# A nanobody against the helical face of FliT

A leucine on one helix of the flagellar protein FliT offers a hydrophobic foothold in a surface otherwise rich in polar side chains. Several residues of a 117-residue nanobody gather around it.

Target sequence: MNQIFANLNKLENQMQAAFSNQSWDEVEGVDDSINQYCRELMSLVDRGQVDEADAKQAMDNVMALYRSLIELLKSRKDQAGSQLKRLQSEKEAIRQYSRSTFCK

Starting nanobody: QVQLQESGGGLVQPGGSLRLSCAASGFTSRIILLRWYRQAPGEEREFVAFIFSRTGSTNYADSVKGRFTISRDNGKNTLYLQMNSLKPEDTAVYFCVADASSSEPSWGQGTQVTVSS

Predicted structure:
């Protein structure tokens, strides 16, 4: 259980480094991994196998990071649509899950 | 409400240096990313630099690499921009921007930097 949170933390740090280095292939791979871990975390929440407050915090952290990345892409015209669309789609999926699951 | 206040702008000769500061207050959520932008008259806002709060990873616009350094104070939520080897083309209003975990980006009011002989 606590390994999934540690793994997400590491991936978020990797994303920050990849974005700062403009390593777009690495950004894509890290995005795929974050997506996988978020889906696994959602499954654990649905089955009651992880603390909901911890899961909400982890998903909030991912959404906050992605919001910041999206703002950076909007300001850099030469890194066009596909990267922006990928990050927006993943952030929105997390947001919709969080609203339906944690807003009670 | 997040509030950002820039300072340190002014008039400087070409080749000179300035250090801009941006003080952040009113935060109830964690700062994720801090940024500097600038805007010259009649132009769009231009990215200058960013720093991720947790990792300290930075990036710079090509036009300022090697001359400008973004940094932050770990204890005070203060963002800095050290500007060396200033050129007339660096003349602009400089804005700090903060991305916090639970809010939309916050923008400062801007500080004028003028590089002129």
């Amino acid at each position: 259980m606590n390994q999934i949170f540690a793994n997400l933390n590491k991936l978020e740090n990797q994303m920050q480094a990849a974005f700062s280095n403009q390593s777009w292939d690495e950004v894509e791979g890290v995005d795929d991994s974050i997506n996988q871990y978020c889906r696994e975390l959602m499954s654990l929440v649905d089955r009651g196998q992880v603390d909901e407050a911890d899961a909400k915090q982890a998903m909030d952290n991912v959404m906050a990071l992605y919001r910041s990345l999206i703002e950076l892409l909007k300001s850099r015209k030469d890194q066009a649509g596909s990267q922006l669309k990928r990050l927006q789609s993943e952030k929105e999926a997390i947001r919709q899950y969080s609203r339906s699951t944690f807003c009670k | 409400q997040v509030q950002l206040q820039e300072s340190g702008g002014g008039l400087v000769q070409p080749g000179g240096s300035l250090r801009l500061s941006c003080a952040a207050s009113g935060f109830t959520s964690r700062i994720i990313l801090l940024r500097w932008y600038r805007q010259a008259p009649g132009e769009e806002r231009e990215f200058v630099a960013f720093i991720f709060s947790r990792t300290g990873s930075t990036n710079y616009a090509d036009s300022v690499k090697g001359r400008f350094t973004i940094s932050r104070d770990n204890g005070k939520n203060t963002l800095y921009l050290q500007m060396n080897s200033l050129k007339p083309e660096d003349t602009a209003v400089y804005f700090c921007v903060a991305d916090a975990s639970s809010s939309e980006p916050s923008w400062g009011q801007g500080t004028q930097v003028t590089v002129s002989s």

Every structure and binding outcome here comes from computation, with no experimental measurement. Residues are numbered sequentially along each chain, not by an antibody scheme.

The leucine is FliT's L72, contacted by the nanobody's L33, R35 and F50. The binding loops CDR1 and CDR2 meet the surrounding helices, while CDR3 lies beside FliT's R67 and E71. Each round alters the current lead, initially the starting nanobody, and is compared with it.

## CDR1 and CDR2 against the helices

The first substitution, I32S, replaces a CDR1 isoleucine that rests against FliT's A64. It is predicted to weaken binding. Serine hydrogen-bonds to target S68, but the A64 packing disappears, as does the bond from nanobody R30 to target N61. A small polar group seems a poor exchange for nonpolar cover.

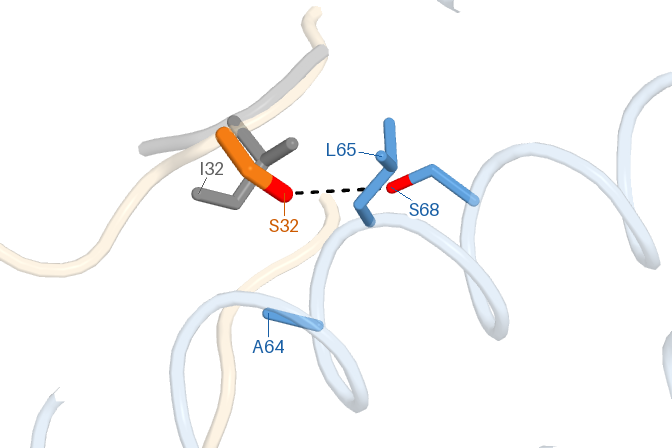
I32S beside FliT's A64, L65 and S68, with the old side chain gray, the new one orange and target residues blue. In every panel, a dashed line is a polar contact in that particular model; the text counts only contacts that most of the models share.

Next come F52E, S57L and A100Q together. In CDR2, F52 lies against target Q16 and L69, and S57 grazes Q16, A17 and S20; A100 in CDR3 grazes R67. The variant scores far below the lead and cannot be reliably placed. Burying a charge beside leucine could be costly, though the three effects are inseparable.

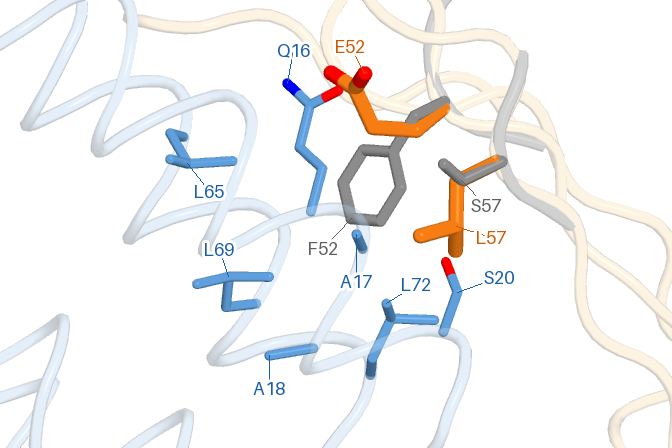
F52E and S57L, overlaid on the earlier pose, near FliT's Q16, S20 and L69.

T58L changes a CDR2 threonine that only brushes FliT's S20. Predicted binding strengthens, and L58 is carried forward. Leucine makes equally little contact, while nanobody R30 and N59 lose hydrogen bonds to the target, so the contacts do not explain the gain.

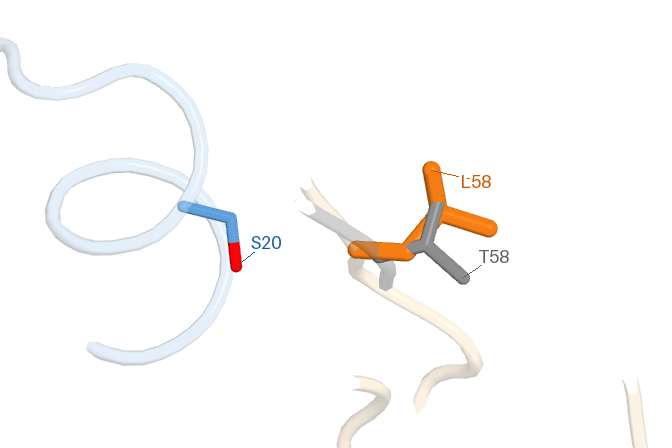
T58L beside FliT's S20.

F50L replaces the CDR2 ring that contacts target S20 and L72. The result scores far below the lead, with no dependable binding orientation. Leucine is also hydrophobic, which suggests that size or shape matters here.

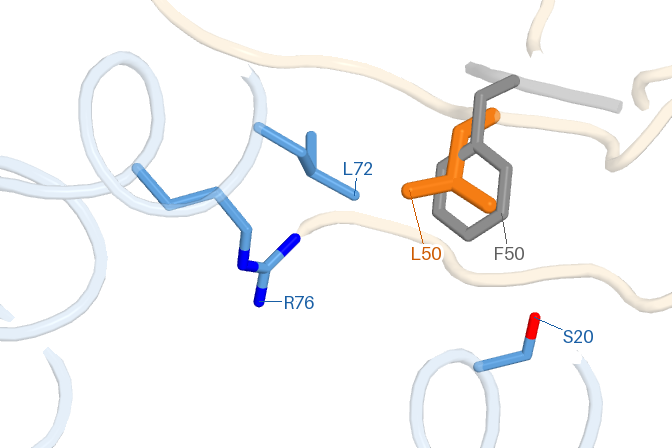
F50L near FliT's S20, L72 and R76.

F50M offers the same two target residues a flexible side chain. It too is predicted to weaken binding greatly. Methionine still reaches S20 and L72, but may fill the space less well than a flat, rigid ring.

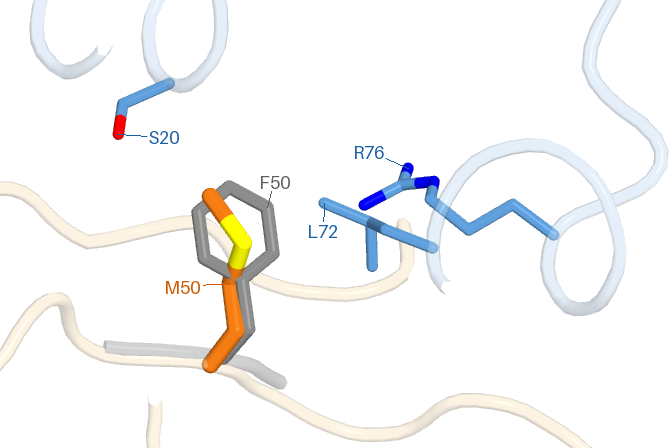
F50M near FliT's S20, L72 and R76.

## CDR3 and the rim

This round combines L58R, A100S and S101G. L58 and A100 skim target S20 and R67, respectively, and the backbone of S101 hydrogen-bonds to R67. The variant scores about level with the lead, which stays. All three new residues make only glancing contact and the backbone bond is lost, suggesting that it is dispensable in this combination.

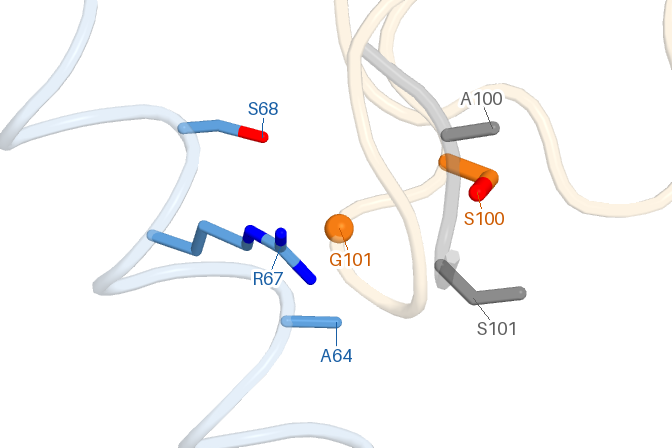
S101G and A100S beside FliT's A64, R67 and S68.

S103Q lengthens a CDR3 residue at the fringe of target R67. Predicted binding is essentially unchanged, and the lead stays. Glutamine remains just as peripheral. Nanobody R54 loses its links to target N9 and E12, hinting that they contribute little.

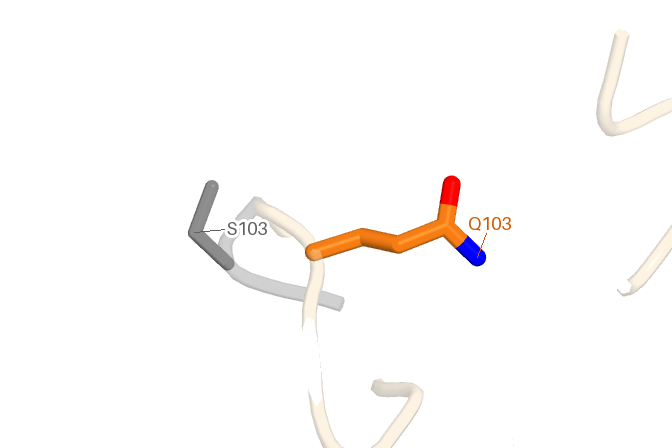
S103Q, with the earlier nanobody overlaid on the new pose and no target residue near enough to draw.

## The CDR2 rings and their surroundings

R35Y, F50Y and F52N arrive together. R35 in CDR1 lightly touches target E71, L72 and S75; F50 meets S20 and L72, and F52 meets Q16 and L69. The variant scores far below the lead and has no convincing docked position. Added polarity beside the leucines may contribute, but no single substitution can be blamed.

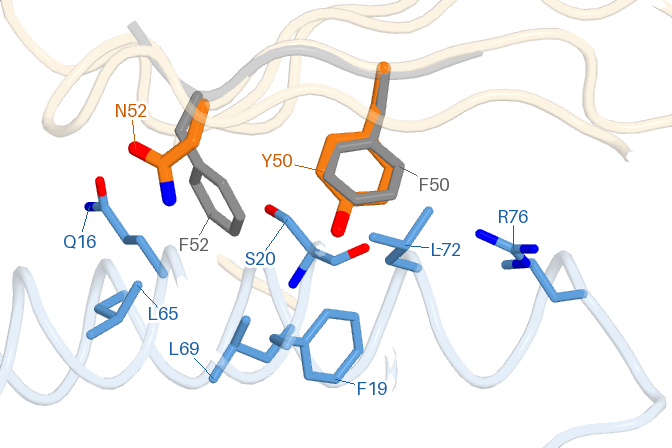
F50Y and F52N, overlaid on the earlier pose, near FliT's Q16, S20, L69 and L72.

F52S alone removes the ring from target Q16 and L69. A large loss of binding is predicted, and the complex becomes uncertain. Serine probably leaves uncovered the surface that phenylalanine buries between the helices.

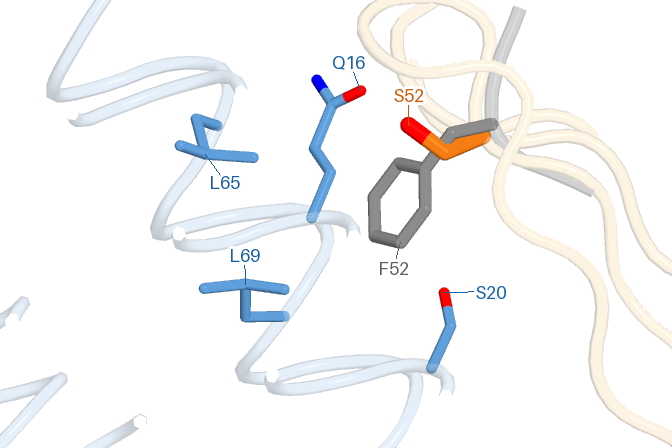
F52S, overlaid on the earlier pose, near FliT's Q16, L65 and L69.

The next round introduces R54S, S101Y and P105G. R54 in CDR2 hydrogen-bonds to target N9 and N13 and forms a salt bridge with E12. In CDR3, the S101 backbone bonds to R67, and P105 rests on E71. The combination scores above the lead, and all three are kept.

S54 now bonds to target Q16, Y101 lies against N61, and G105 has no lasting contact. Target R67 gains backbone bonds from nanobody A100 and S103, plus packing from E104. A resettled CDR3 may explain the gain, although no substitution is tested alone.

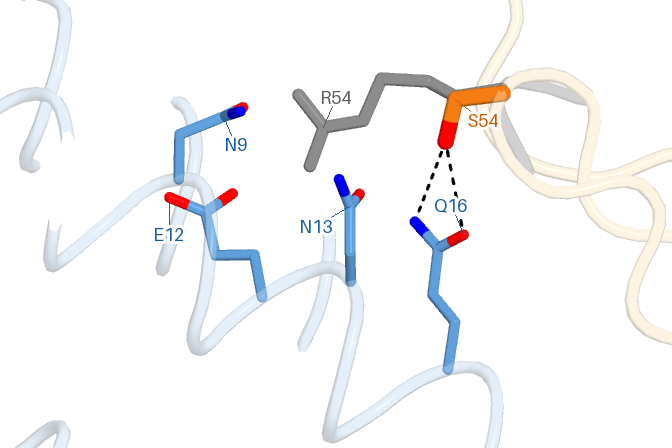
R54S beside FliT's N9, E12, N13 and Q16.

I32Y, F52R and Y101T alter the residues touching target A64, the Q16 and L69 pair, and N61, respectively. The variant falls far below the lead, without a trustworthy binding geometry. A charge at 52 is a plausible cause, but the other changes may contribute.

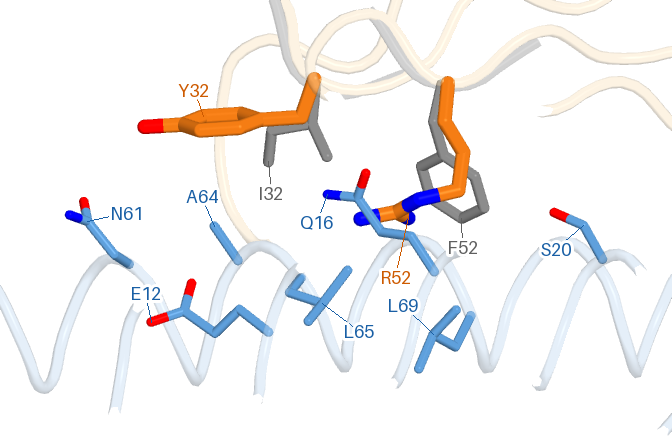
F52R and I32Y, overlaid on the earlier pose, near FliT's Q16, A64, L65 and L69.

F50N puts a small amide in place of the ring against target S20 and L72. It is predicted to weaken binding sharply. Asparagine retains only the L72 contact and seems too short and polar to span this patch.

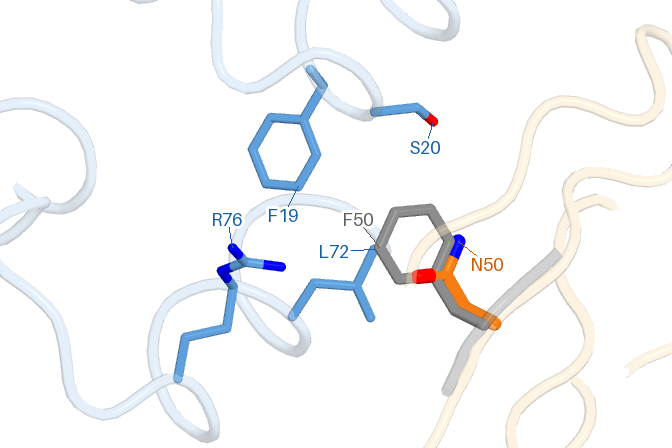
F50N near FliT's F19, S20, L72 and R76.

F50Y and F52Y add hydroxyls to the rings facing target S20, L72, Q16 and L69, while Y101R replaces the tyrosine against N61. The variant scores far below the lead, and its placement is unresolved. Buried hydroxyls need partners and room, either of which may be lacking, though the arginine's role is unknown.

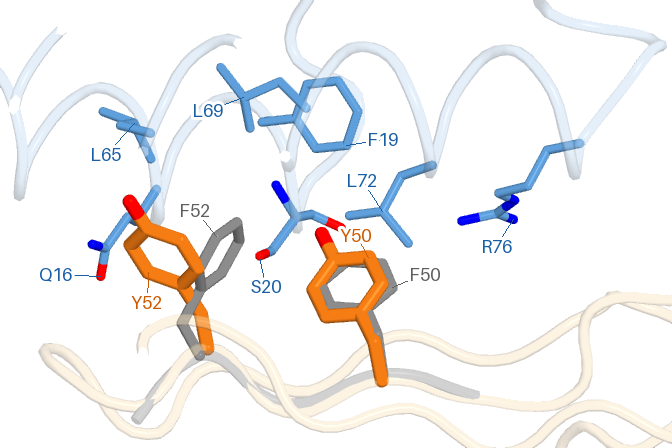
F52Y and F50Y, overlaid on the earlier pose, near FliT's Q16, S20, L69 and L72.

## Around R67 and S20 of FliT

S103Y changes a residue whose backbone now bonds to target R67. Predicted binding holds about steady, and the lead stays. Tyrosine only brushes R67, while nanobody D99 gains a bond to target S68. As with glutamine, the side chain seems too peripheral to matter much.

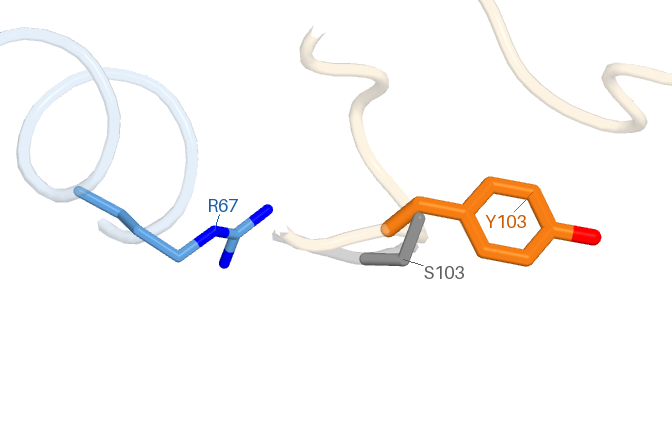
S103Y beside FliT's R67.

F50Y and Y101R return, now with S57T. F50 contacts target S20 and L72, Y101 contacts N61, and S57 skims Q16, A17 and S20. The variant scores below the lead. Yet Y50 adds target F19 and a bond to S20, T57 meets A17 and also bonds to S20, and R101 bonds to N61. These contacts do not explain the decline; new hydrogen bonds may fail to repay the cost of displacing water.

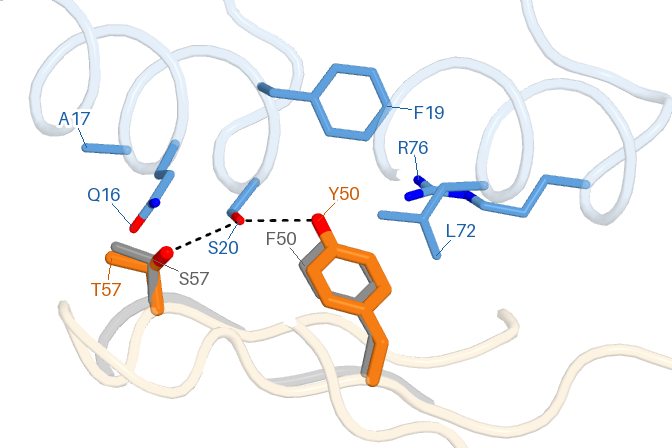
F50Y and S57T near FliT's A17, F19, S20 and L72.

## The face from A64 to L72 of FliT

I32F enlarges the CDR1 residue against target A64. It is predicted to strengthen binding and joins the lead. The ring covers A64, L65 and S68, and nanobody F52 shifts its contact from target L69 to L65. Together with the serine result, this suggests that broader nonpolar coverage helps here.

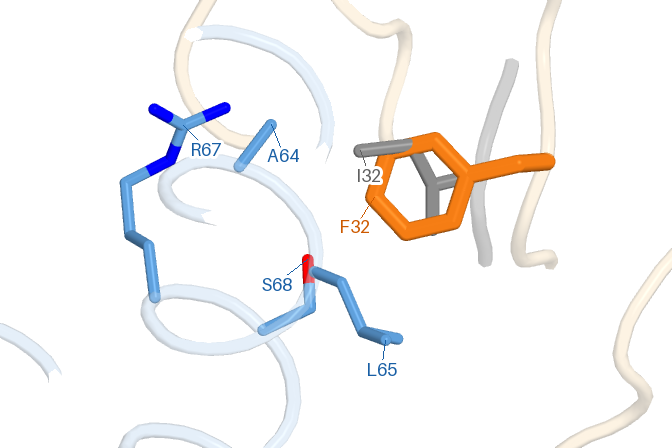
I32F beside FliT's A64, L65, R67 and S68.

L33F makes a similar enlargement next door, where leucine touches target L72. It scores far below the lead. The ring reaches S68 as well as L72, but nanobody R35, F50 and F52 lose their contacts with target L72, F19 and L65, respectively. Extra bulk probably disturbs an already filled space.

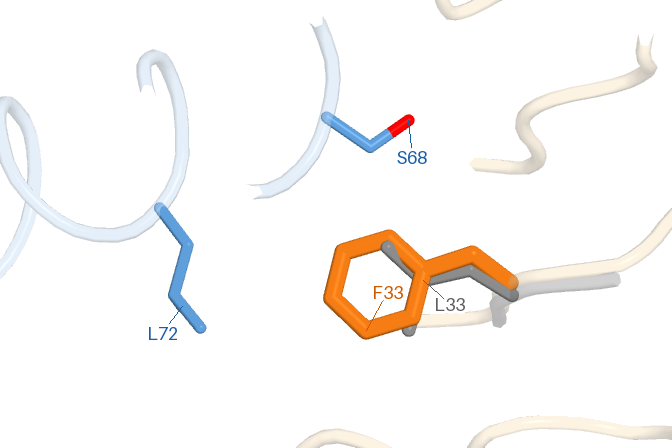
L33F beside FliT's S68 and L72.

F52R, this time alone, replaces the ring now lying against target Q16 and L65. Predicted binding drops steeply, and no reliable arrangement emerges. Arginine has length, but its charged tip probably suits this partly nonpolar site poorly.

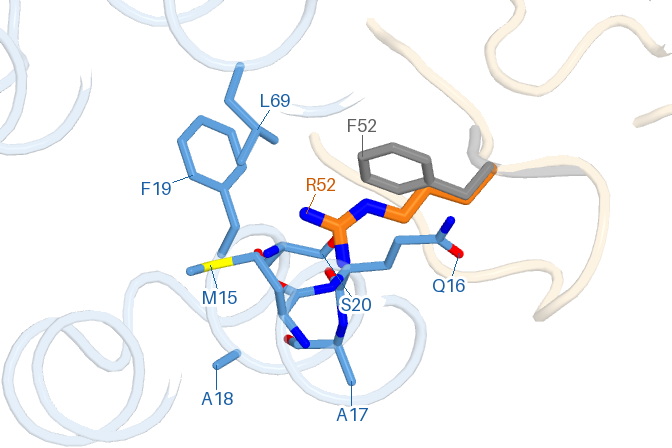
F52R, overlaid on the earlier pose, near FliT's Q16, F19, S20 and L69.

F52W, L58V and D99I change the ring against target Q16 and L65, the leucine skimming S20, and a CDR3 aspartate bonded to S68. The variant scores far below the lead. Tryptophan touches Q16, L65, S68, L69 and L72 and bonds to S20, while V58 stays peripheral and I99 loses the S68 bond. Crowding or that lost bond could be responsible; wider contact does not ensure a better fit.

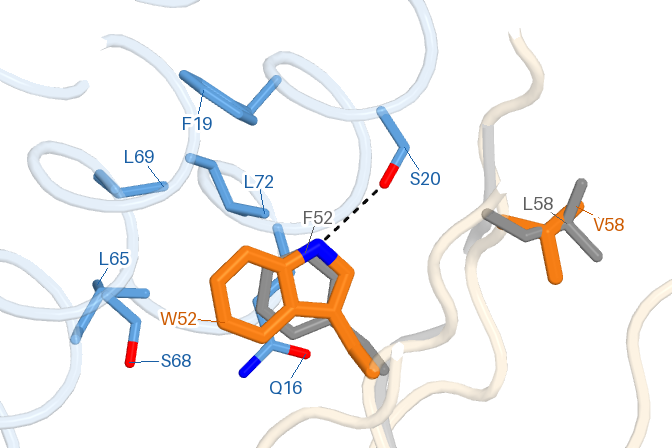
F52W and L58V near FliT's Q16, S20, L65 and L72.

## What FliT asks of a binder

The best design carries I32F, R54S, T58L, S101Y and P105G. It scores far above the start, with a confidently predicted interface.

Final nanobody: QVQLQESGGGLVQPGGSLRLSCAASGFTSRIFLLRWYRQAPGEEREFVAFIFSSTGSLNYADSVKGRFTISRDNGKNTLYLQMNSLKPEDTAVYFCVADAYSSEGSWGQGTQVTVSS

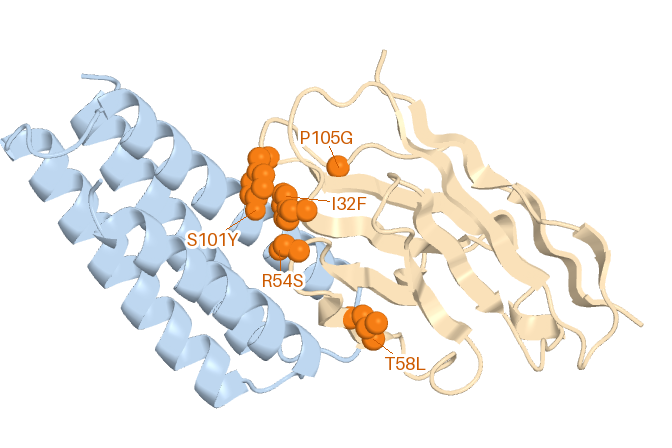
The final complex, with FliT pale blue, the nanobody pale orange and the side chains that differ from the start as orange spheres.

The predictions favor a closely fitted hydrophobic center: nanobody F32 over target A64, L65 and S68; F50 against F19, S20 and L72; F52 against Q16 and L65; and the smaller L33 against L72.

Polar contacts surround it. Nanobody T55, N59 and D99 bond to target Q16, S20 and S68, and CDR3 meets N61 and R67. Framework residues Y37 and E44 engage target S75 and K77, though neither is varied. Position 103 tolerates different side chains, and L58 is favored over threonine for no evident reason.

The predictions disfavor serine at 32, extra bulk at 33, and losing either ring at 50 or 52. Tyrosine at those two positions and tryptophan at 52 also fare poorly, though only tested in combinations. Fit at the center appears to matter more than added contacts.